Substitutions in an antibody Fv against a bacterial Bro-N domain-containing protein

The target was a Bro-N domain-containing protein from bacteria: MNEQQPFEAIKNRDEAGREYWSARALAKLLEYSEYRHFNPVIIKATEACANSGHAISDHFEEILAMVQIGSGAQRELKDIKLSRYACYLVVQNGDPSKPVIAAGQTYFALQTRRQGFLLRRKVFSS

The starting Fv, numbered sequentially along each chain (H: for heavy, L: for light, with target residues unprefixed), was: VH: QVQLVQSGAEVKKPGASVKVSCKAFGYTFNENLIHWVRQAPGQGLEWVGWINPNDGLTSYAQKFQGRVTMTRDTSISTAYMELSRLRSDDTAVYYCARGAHYISPIELDYWGQGTMVTVSS VL: DIQMTQSPSSVSASVGDRVTIACQASQSVNKNLNWYQQRPGKAPQLLIYKASNLQSGVPSRFSGSGSGTDFTLTINSLQPEDFATYYCQQVRSLPFTFGGGTKLEIK

In silico complex, binder last:
């Protein structure tokens, strides 16, 4: 019913209109209590990306994001722009017993097949 | 910090096997991929393959498929490359190198000192 | 496999000169190209990643440019320690192939 809404709600678009998801936002949505526990999932997704014949740099881009730290102050934290295909690989390496992981697999899988086909030459902007 | 220390030089006969070690210092071993690259005397660099120390999964250049095996022991932060059925054209310096980032494991930012493997009758 | 061709195979230059080294891929690698320096008897060292980004600790006299199939490493005002062999490597697709190298020699 609302499984795809949470993933759509955290979708962003770059200046060229390309979709991406924040790794930090995705980790929170996938119920990782601390972002550092998401790191091994990202590593496996990058390996799977390369092993599937896709360029890692087309799907994973490290960025510095501004976040609020109370009282209106901001600081930079490392984050990652994830393509739809990268998100697909991430949820494939998540804990399948979590309902949100299963919902993510459904959300990204069918659209990733279409997106991956059309995005063979996609390049993330810095 | 970060340092990769390889095992010493080896002399082998054709048909034998060699196993080179690469011990990692100064970072969390299972957070970065390890690449293996070789260089025949007077020649350029040749990518052999990589291993993810976290899960032990590998990918090898097709030229080495069936003869190379990459492994690791995470308890001692050490990666290994074994090359079997050696031939004289396997004579080379073998390097291990670290992938720089967990999200960009394709930048080889730290290299071991190299291990000379000589294959001769 | 993506083939990487470097030119020239060697170049002689003097301290203070500007040198350019070319690298060409057999198919587009976008900006997925690294440059390495190898001094005689030493392991390679990363100089440039993603075609144009300088690795930490690398002097600003080094720069990289290019995208797609054609890439250039430029060294401004050569220093004695810059006489080495330089390799490009594509990192778009497995296997991550290297160019044949360009040896930079003192004139």
């Amino acid at each position: 019913m609302n499984e795809q809404q949470p993933f759509e709600a955290i979708k962003n678009r770059d200046e060229a209109g390309r979709e991406y998801w924040s790794a930090r936002a995705l980790a929170k949505l996938l119920e990782y209590s601390e972002y550092r526990h998401f790191n091994p999932v990202i590593i496996k997704a990058t390996e799977a990306c390369a092993n599937s014949g896709h360029a890692i740099s087309d799907h994973f881009e490290e960025i510095l994001a501004m976040v609020q730290i109370g009282s209106g102050a901001q600081r930079e934290l490392k984050d990652i722009k994830l393509s739809r295909y990268a998100c697909y690989l991430v949820v494939q390496n998540g804990d399948p017993s979590k309902p949100v992981i299963a919902a993510g697999q459904t959300y990204f899988a069918l659209q990733t097949r279409r997106q991956g086909f059309l995005l063979r030459r996609k390049v993330f902007s810095s | 910090q970060v340092q990769l220390v390889q095992s010493g030089a080896e002399v082998k006969k054709p048909g034998a096997s060699v196993k080179v070690s690469c011990k990692a210092f100064g970072y969390t071993f299972n957070e970065n991929l390890i690449h293996w690259v070789r260089q025949a005397p007077g020649q350029g660099l040749e990518w052999v393959g990589w291993i993810n120390p976290n899960d032990g999964l590998t990918s090898y250049a097709q030229k080495f498929q069936g003869r190379v095996t990459m492994t690791r022991d995470t308890s001692i932060s050490t990666a290994y490359m074994e090359l079997s059925r050696l031939r004289s054209d396997d004579t080379a310096v073998y390097y291990c190198a670290r992938g720089a980032h967990y999200i960009s494991p394709i930048e080889l930012d730290y290299w071991g000192q190299g291990t000379m493997v000589t294959v001769s009758s | 496999d993506i083939q990487m061709t470097q030119s020239p195979s060697s170049v002689s230059a003097s301290v203070g000169d500007r040198v350019t080294i070319a690298c060409q891929a057999s198919q587009s690698v976008n900006k997925n190209l690294n440059w390495y320096q190898q001094r005689p008897g030493k392991a390679p060292q990363l100089l440039i990643y993603k075609a144009s980004n300088l690795q930490s600790g690398v002097p600003s006299r080094f720069s990289g440019s290019g995208s797609g199939t054609d890439f250039t490493l430029t060294i401004n005002s050569l220093q004695p320690e810059d006489f080495a062999t330089y390799y490009c490597q594509q990192v778009r697709s497995l296997p991550f192939t290297f160019g044949g190298g360009t040896k930079l020699e003192i004139k």

All structures and binding outcomes described here were computed, and none was measured.

1. The H:Y102K plus L:N30K variant of the binder was predicted to gain affinity over the start. In CDR-H3, the lysine lay against the same helical residues as the tyrosine had, N39, I42 and I43, and added a backbone hydrogen bond to T46. In CDR-L1, L:N30 had only grazed D58, whereas the longer, positively charged L:K30 formed a salt bridge with it. That pairing seemed a plausible source of the gain, although the two effects could not be separated. This mutant became the current lead.

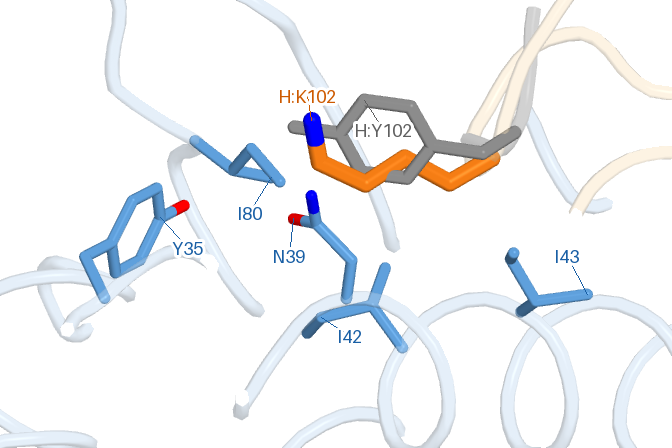
H:Y102K beside Y35, N39, I42, I43 and I80, with the old side chain in gray, the new one in orange and target residues in blue. Dashes in these pictures mark polar contacts in a single prediction; the description keeps to bonds found in a majority of the models.

2. My guess from the modelling was that L:F96I weakened binding severely. L:F96, in CDR-L3, had made no persistent contact with the target, yet with isoleucine there the Fv could not be placed reliably. The contacts did not explain this. An aromatic ring at this position often sits between the two variable domains, so it may have supported the binding loops from behind. The phenylalanine stayed.

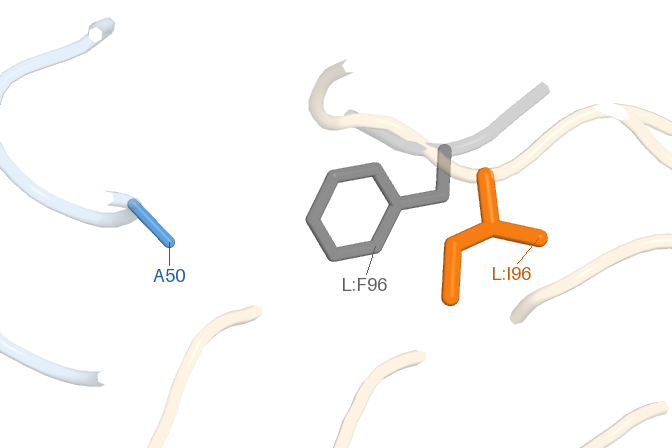
L:F96I shown with target residue A50.

3. H:P105Y in the binder was expected to lower affinity for the target. The CDR-H3 proline had rested on I56, and the tyrosine found no lasting partner. H:S104 picked up contacts with E61 and E62, but H:K102 lost N39, I43 and its hydrogen bond to T46. I inferred that exchanging a compact, rigid residue for a bulky one had shifted how the loop sat. The current lead was unchanged.

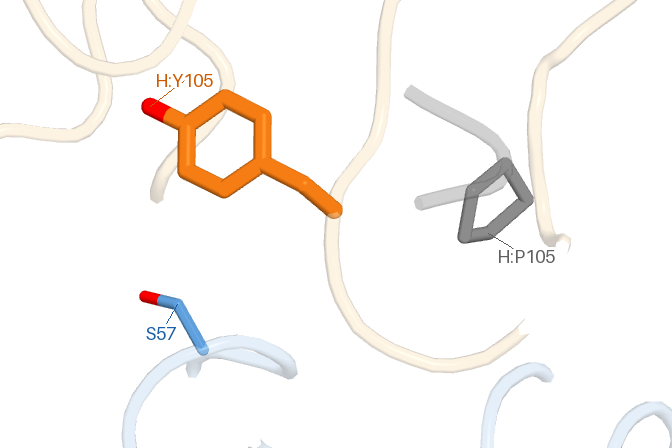
H:P105Y near S57, with the old binder superposed on the new pose.

4. Honestly, the H:L33T plus H:N52H mutant looked like a step backward in predicted binding. H:L33 in CDR-H1 had leaned on E47, a contact the shorter threonine did not keep. In CDR-H2, histidine still touched E47 but lacked the asparagine's hydrogen bond. H:W50 also lost E47, and H:K102 lost N39. A salt bridge from H:D55 to K44 and closer contact between H:L57 and E47 apparently did not compensate, and neither substitution was kept.

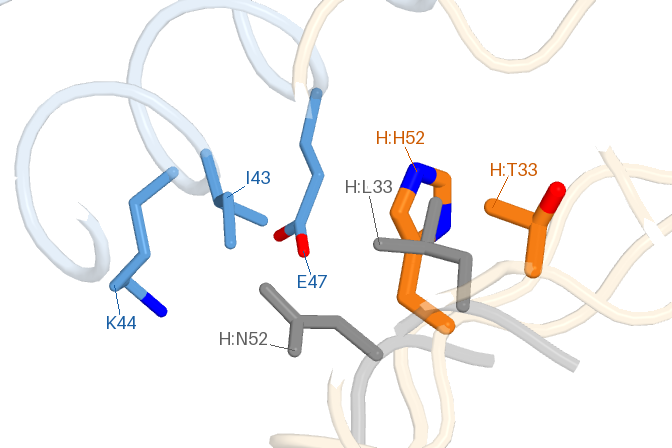
H:N52H and H:L33T with I43, K44 and E47.

5. The H:N52I plus H:P105A variant was computed to lose a great deal of affinity and was dropped. No dependable bound structure emerged, so I could reason only from the old contacts. Isoleucine had no polar group to replace the hydrogen bond from H:N52 to E47, while alanine offered I56 less surface than proline and probably loosened CDR-H3. Either change, or both, could have been responsible.

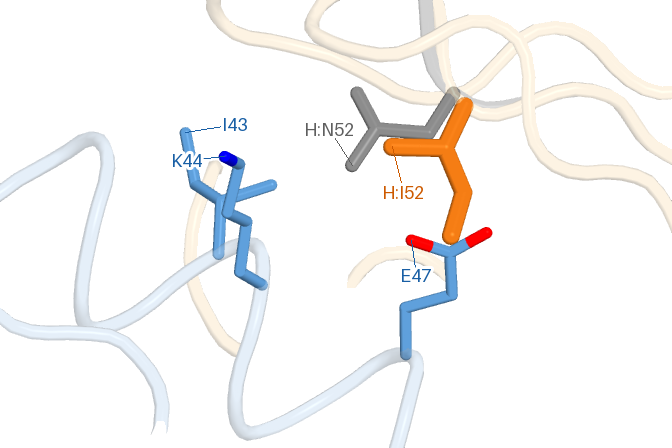
H:N52I near I43, K44 and E47, with the mutant superposed on the earlier design's pose.

6. My reading of the prediction was that H:D55Y with H:S59A weakened binding. Both lay in CDR-H2. The tyrosine touched K44 as the aspartate had, and the alanine, like the serine, only brushed N51. Removing a negative charge near E47 might have seemed helpful, and contacts appeared elsewhere, including a hydrogen bond from H:W50 to N51. The contacts therefore gave no clear cause, though lost attraction to K44 was one possibility. Both original residues remained.

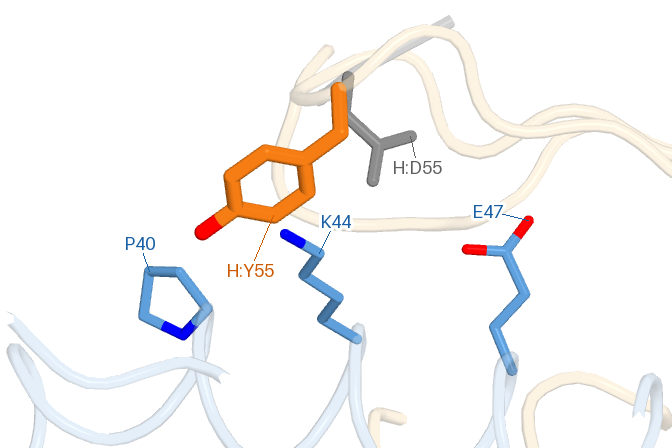
H:D55Y with P40, K44 and E47.

7. H:K102P together with H:I103D was expected to lower affinity sharply. The mutant had no convincing placement on the target. In the current lead, H:K102 lay along the helix, while H:I103 nestled among T46, F60, E61, E62 and I80. Proline would have restricted the backbone and removed its amide hydrogen, and aspartate would have put a negative charge in a partly hydrophobic site beside E62. Both were credible liabilities, and the pair was discarded.

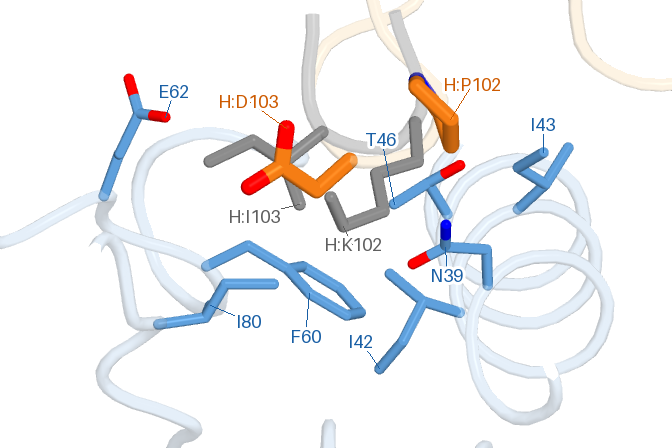
H:I103D and H:K102P among N39, I42, I43, T46, F60, E62 and I80, with the mutant superposed on the earlier design's pose.

8. Frankly, the L:R92L mutant looked like a long step backward in the calculation. The CDR-L3 arginine had lain against A55, in a target loop, and formed a salt bridge with D58. With leucine, the binding mode became uncertain. A shorter, purely hydrophobic side chain probably suited this acidic spot poorly, and the arginine was retained.

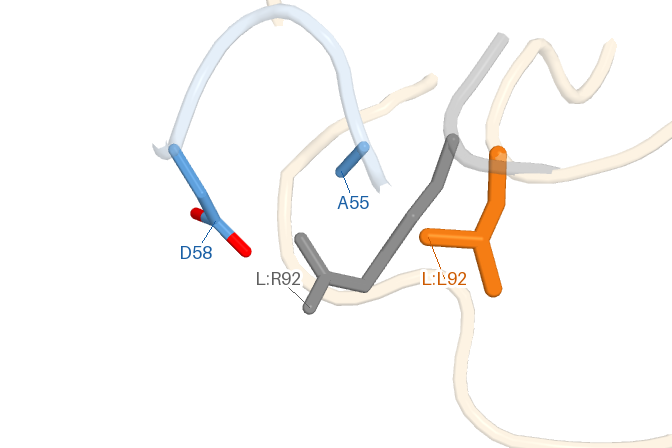
L:R92L next to A55 and D58.

9. The H:K102S plus L:N32H variant was predicted to lose much of its affinity. It gave no trustworthy complex and was set aside. Serine was presumably too small to cover N39, I42 and I43 as the lysine had, and in CDR-L1 a histidine ring may not have reproduced the hydrogen bond from L:N32 to S57. I could not apportion the loss between them.

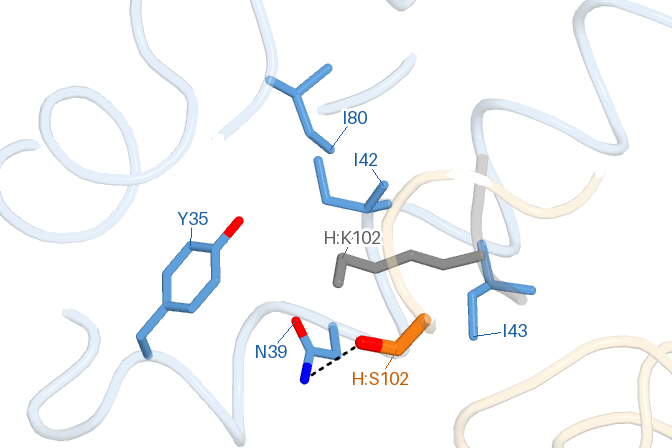
H:K102S with Y35, N39, I42, I43 and I80.

10. My guess, going by the model, was that H:E31F with H:S59R weakened binding greatly. H:E31 in CDR-H1 had merely skimmed I43, and the phenylalanine settled against N39 and P40. H:S59 had scarcely reached N51, and the arginine hydrogen-bonded to both its side chain and its backbone. These apparent gains left the result unexplained, a reminder that added contacts need not mean better predicted binding. Neither substitution went forward.

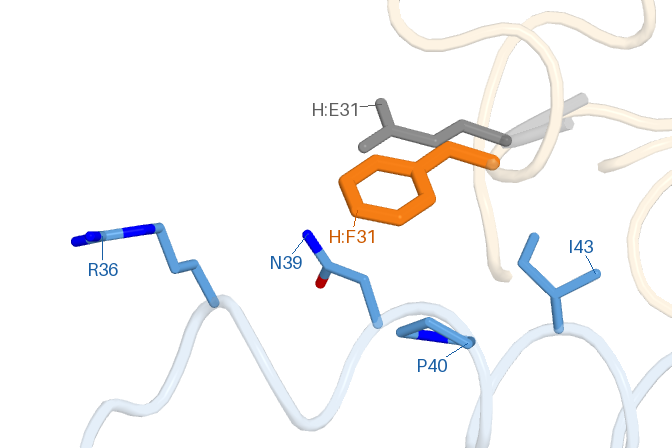
H:E31F with R36, N39, P40 and I43.

11. H:K102E on its own was expected to reduce affinity for the target. Glutamate still met N39 and I43, but the contact with I42 and the backbone hydrogen bond to T46 were gone. The shorter side chain seemed to cover the helix less well, and its charge may have been unwelcome on a face that carried E47 and E62. The current lead kept its lysine.

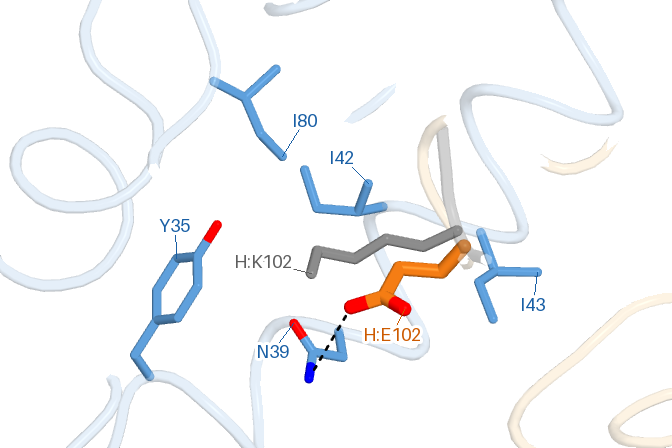
H:K102E beside Y35, N39, I42, I43 and I80.

12. Honestly, the H:I103Y plus L:R92Y mutant looked like a setback for modelled affinity. H:Y103 hydrogen-bonded to E62 and stayed against E62 and I80, but gave up the isoleucine's contacts with T46, F60 and E61. L:Y92 touched A55 and D58 without the arginine's salt bridge, and H:W50 lost E47. I suspected the missing positive charge, although this pair did not isolate it. The mutant was not carried forward.

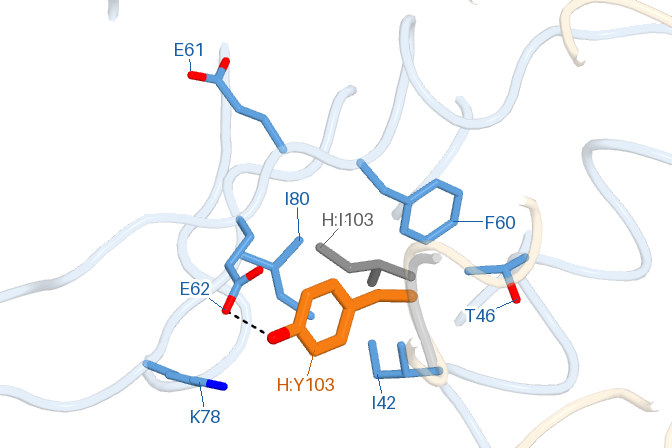
H:I103Y among I42, T46, F60, E61, E62, K78 and I80.

13. The H:L57D variant of the binder was computed to gain affinity. The CDR-H2 leucine had made only glancing contact with E47, whereas the aspartate lay against it and formed a salt bridge with K44. H:D55 now paired with K44 too, H:S59 hydrogen-bonded to N51, and H:L33 met I43. Attraction to the lysine, along with these neighbouring adjustments, apparently outweighed repulsion from E47. This mutant became the current lead.

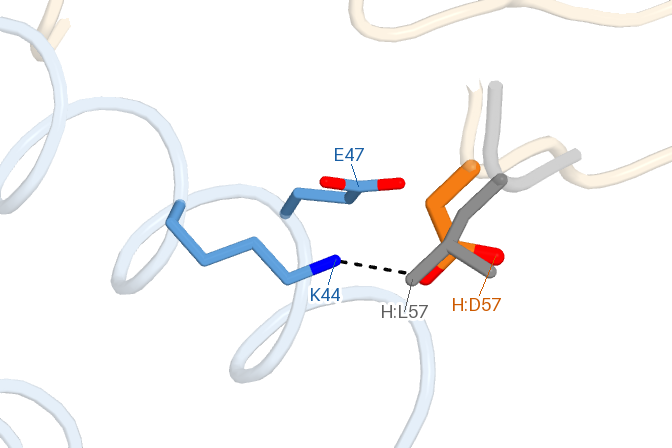
H:L57D with K44 and E47.

14. My reading of the model was that H:K102Y with H:I103Y strengthened binding. The restored H:Y102 lacked the lysine's backbone hydrogen bond to T46, but it covered N39, I42 and I43, extended to Y35 and I80, and hydrogen-bonded to Y35. H:Y103 traded the isoleucine's contacts with I42 and F60 for a hydrogen bond to E62, while still lying on E62 and I80. Rings tipped with hydroxyls plausibly suited this mix of hydrophobic and polar surface. The result also suggested, without proving, that the light-chain substitutions had driven the outcomes of mutants 1 and 12. Both tyrosines entered the current lead.

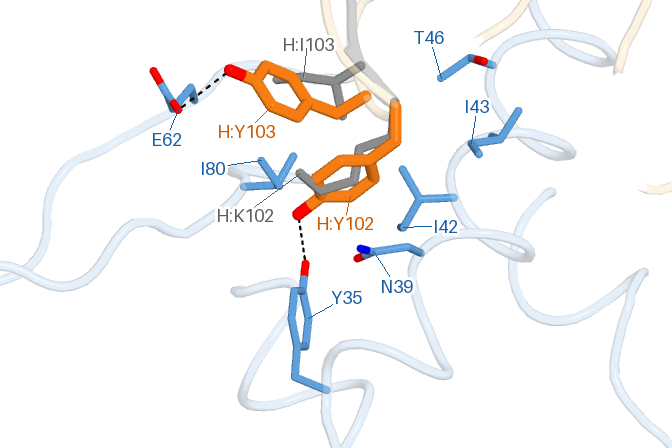
H:I103Y and H:K102Y with Y35, N39, I42, I43, T46, E62 and I80.

15. H:Y103T combined with L:K30H was expected to lower affinity. Threonine preserved the hydrogen bond to E62 and the contacts with E62 and I80, and H:S104 added its own hydrogen bond to E62. The histidine, however, hardly reached D58, where the lysine had made a salt bridge. H:P105 also lost I56, and L:L94 lost N51. The broken charge pair seemed the likelier cause, though the smaller threonine may have contributed. Neither substitution was kept.

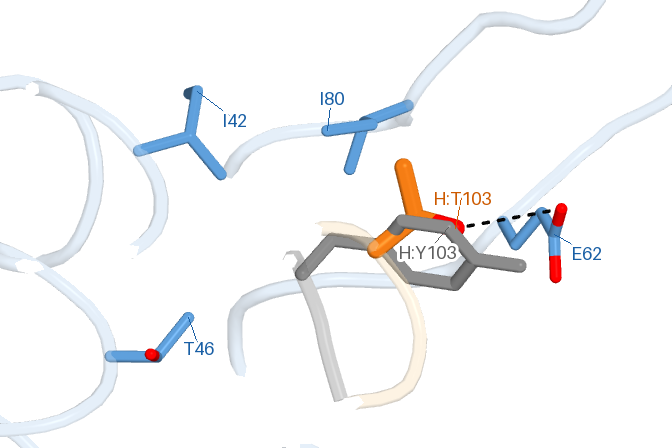
H:Y103T with I42, T46, E62 and I80.

The best design overall was mutant 14, which differed from the start by H:L57D, H:I103Y and L:N30K. It was predicted to bind far better than the start, with a confidently modelled interface.

Its sequence was: VH: QVQLVQSGAEVKKPGASVKVSCKAFGYTFNENLIHWVRQAPGQGLEWVGWINPNDGDTSYAQKFQGRVTMTRDTSISTAYMELSRLRSDDTAVYYCARGAHYYSPIELDYWGQGTMVTVSS VL: DIQMTQSPSSVSASVGDRVTIACQASQSVKKNLNWYQQRPGKAPQLLIYKASNLQSGVPSRFSGSGSGTDFTLTINSLQPEDFATYYCQQVRSLPFTFGGGTKLEIK

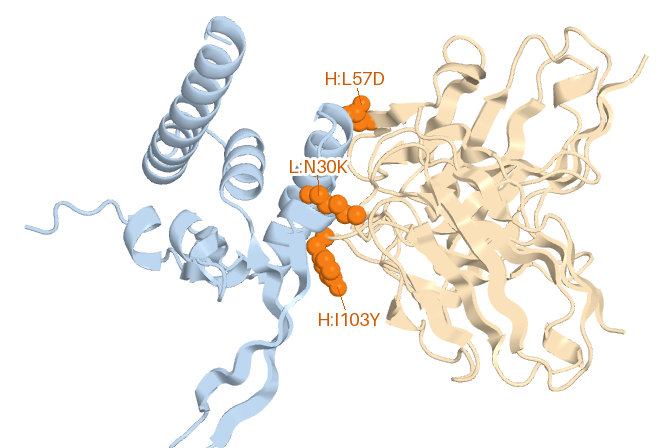
The whole final complex, with the target in pale blue, the binder in pale orange and side chains that differ from the start as orange spheres.

Taken together, the predictions favored a CDR-H3 with large side chains spanning the target's helix and strands: H:Y102 over Y35, N39, I42 and I43, and H:Y103 against E62 and I80, followed by the compact H:P105 on T46 and I56. In CDR-H2 they favored acidic H:D55 and H:D57 facing K44, and small hydrogen-bonding residues, H:N52 and H:S59, at E47 and N51. Hydrophobic H:W50 and L:L94 covered A50, though neither was varied. In the light chain they favored positive charge near D58, with L:K30 making the salt bridge and L:R92 resting on A55 in the final model, alongside the hydrogen bond from L:N32 to S57.

The predictions argued against glutamate at H:102, tyrosine at H:105, leucine at L:92 and isoleucine in place of L:F96, even though that ring had no steady contact with the target. On the less certain evidence of paired substitutions, they also disfavored serine or proline at H:102, aspartate at H:103, replacing H:N52, and bulky residues at H:31 and H:59.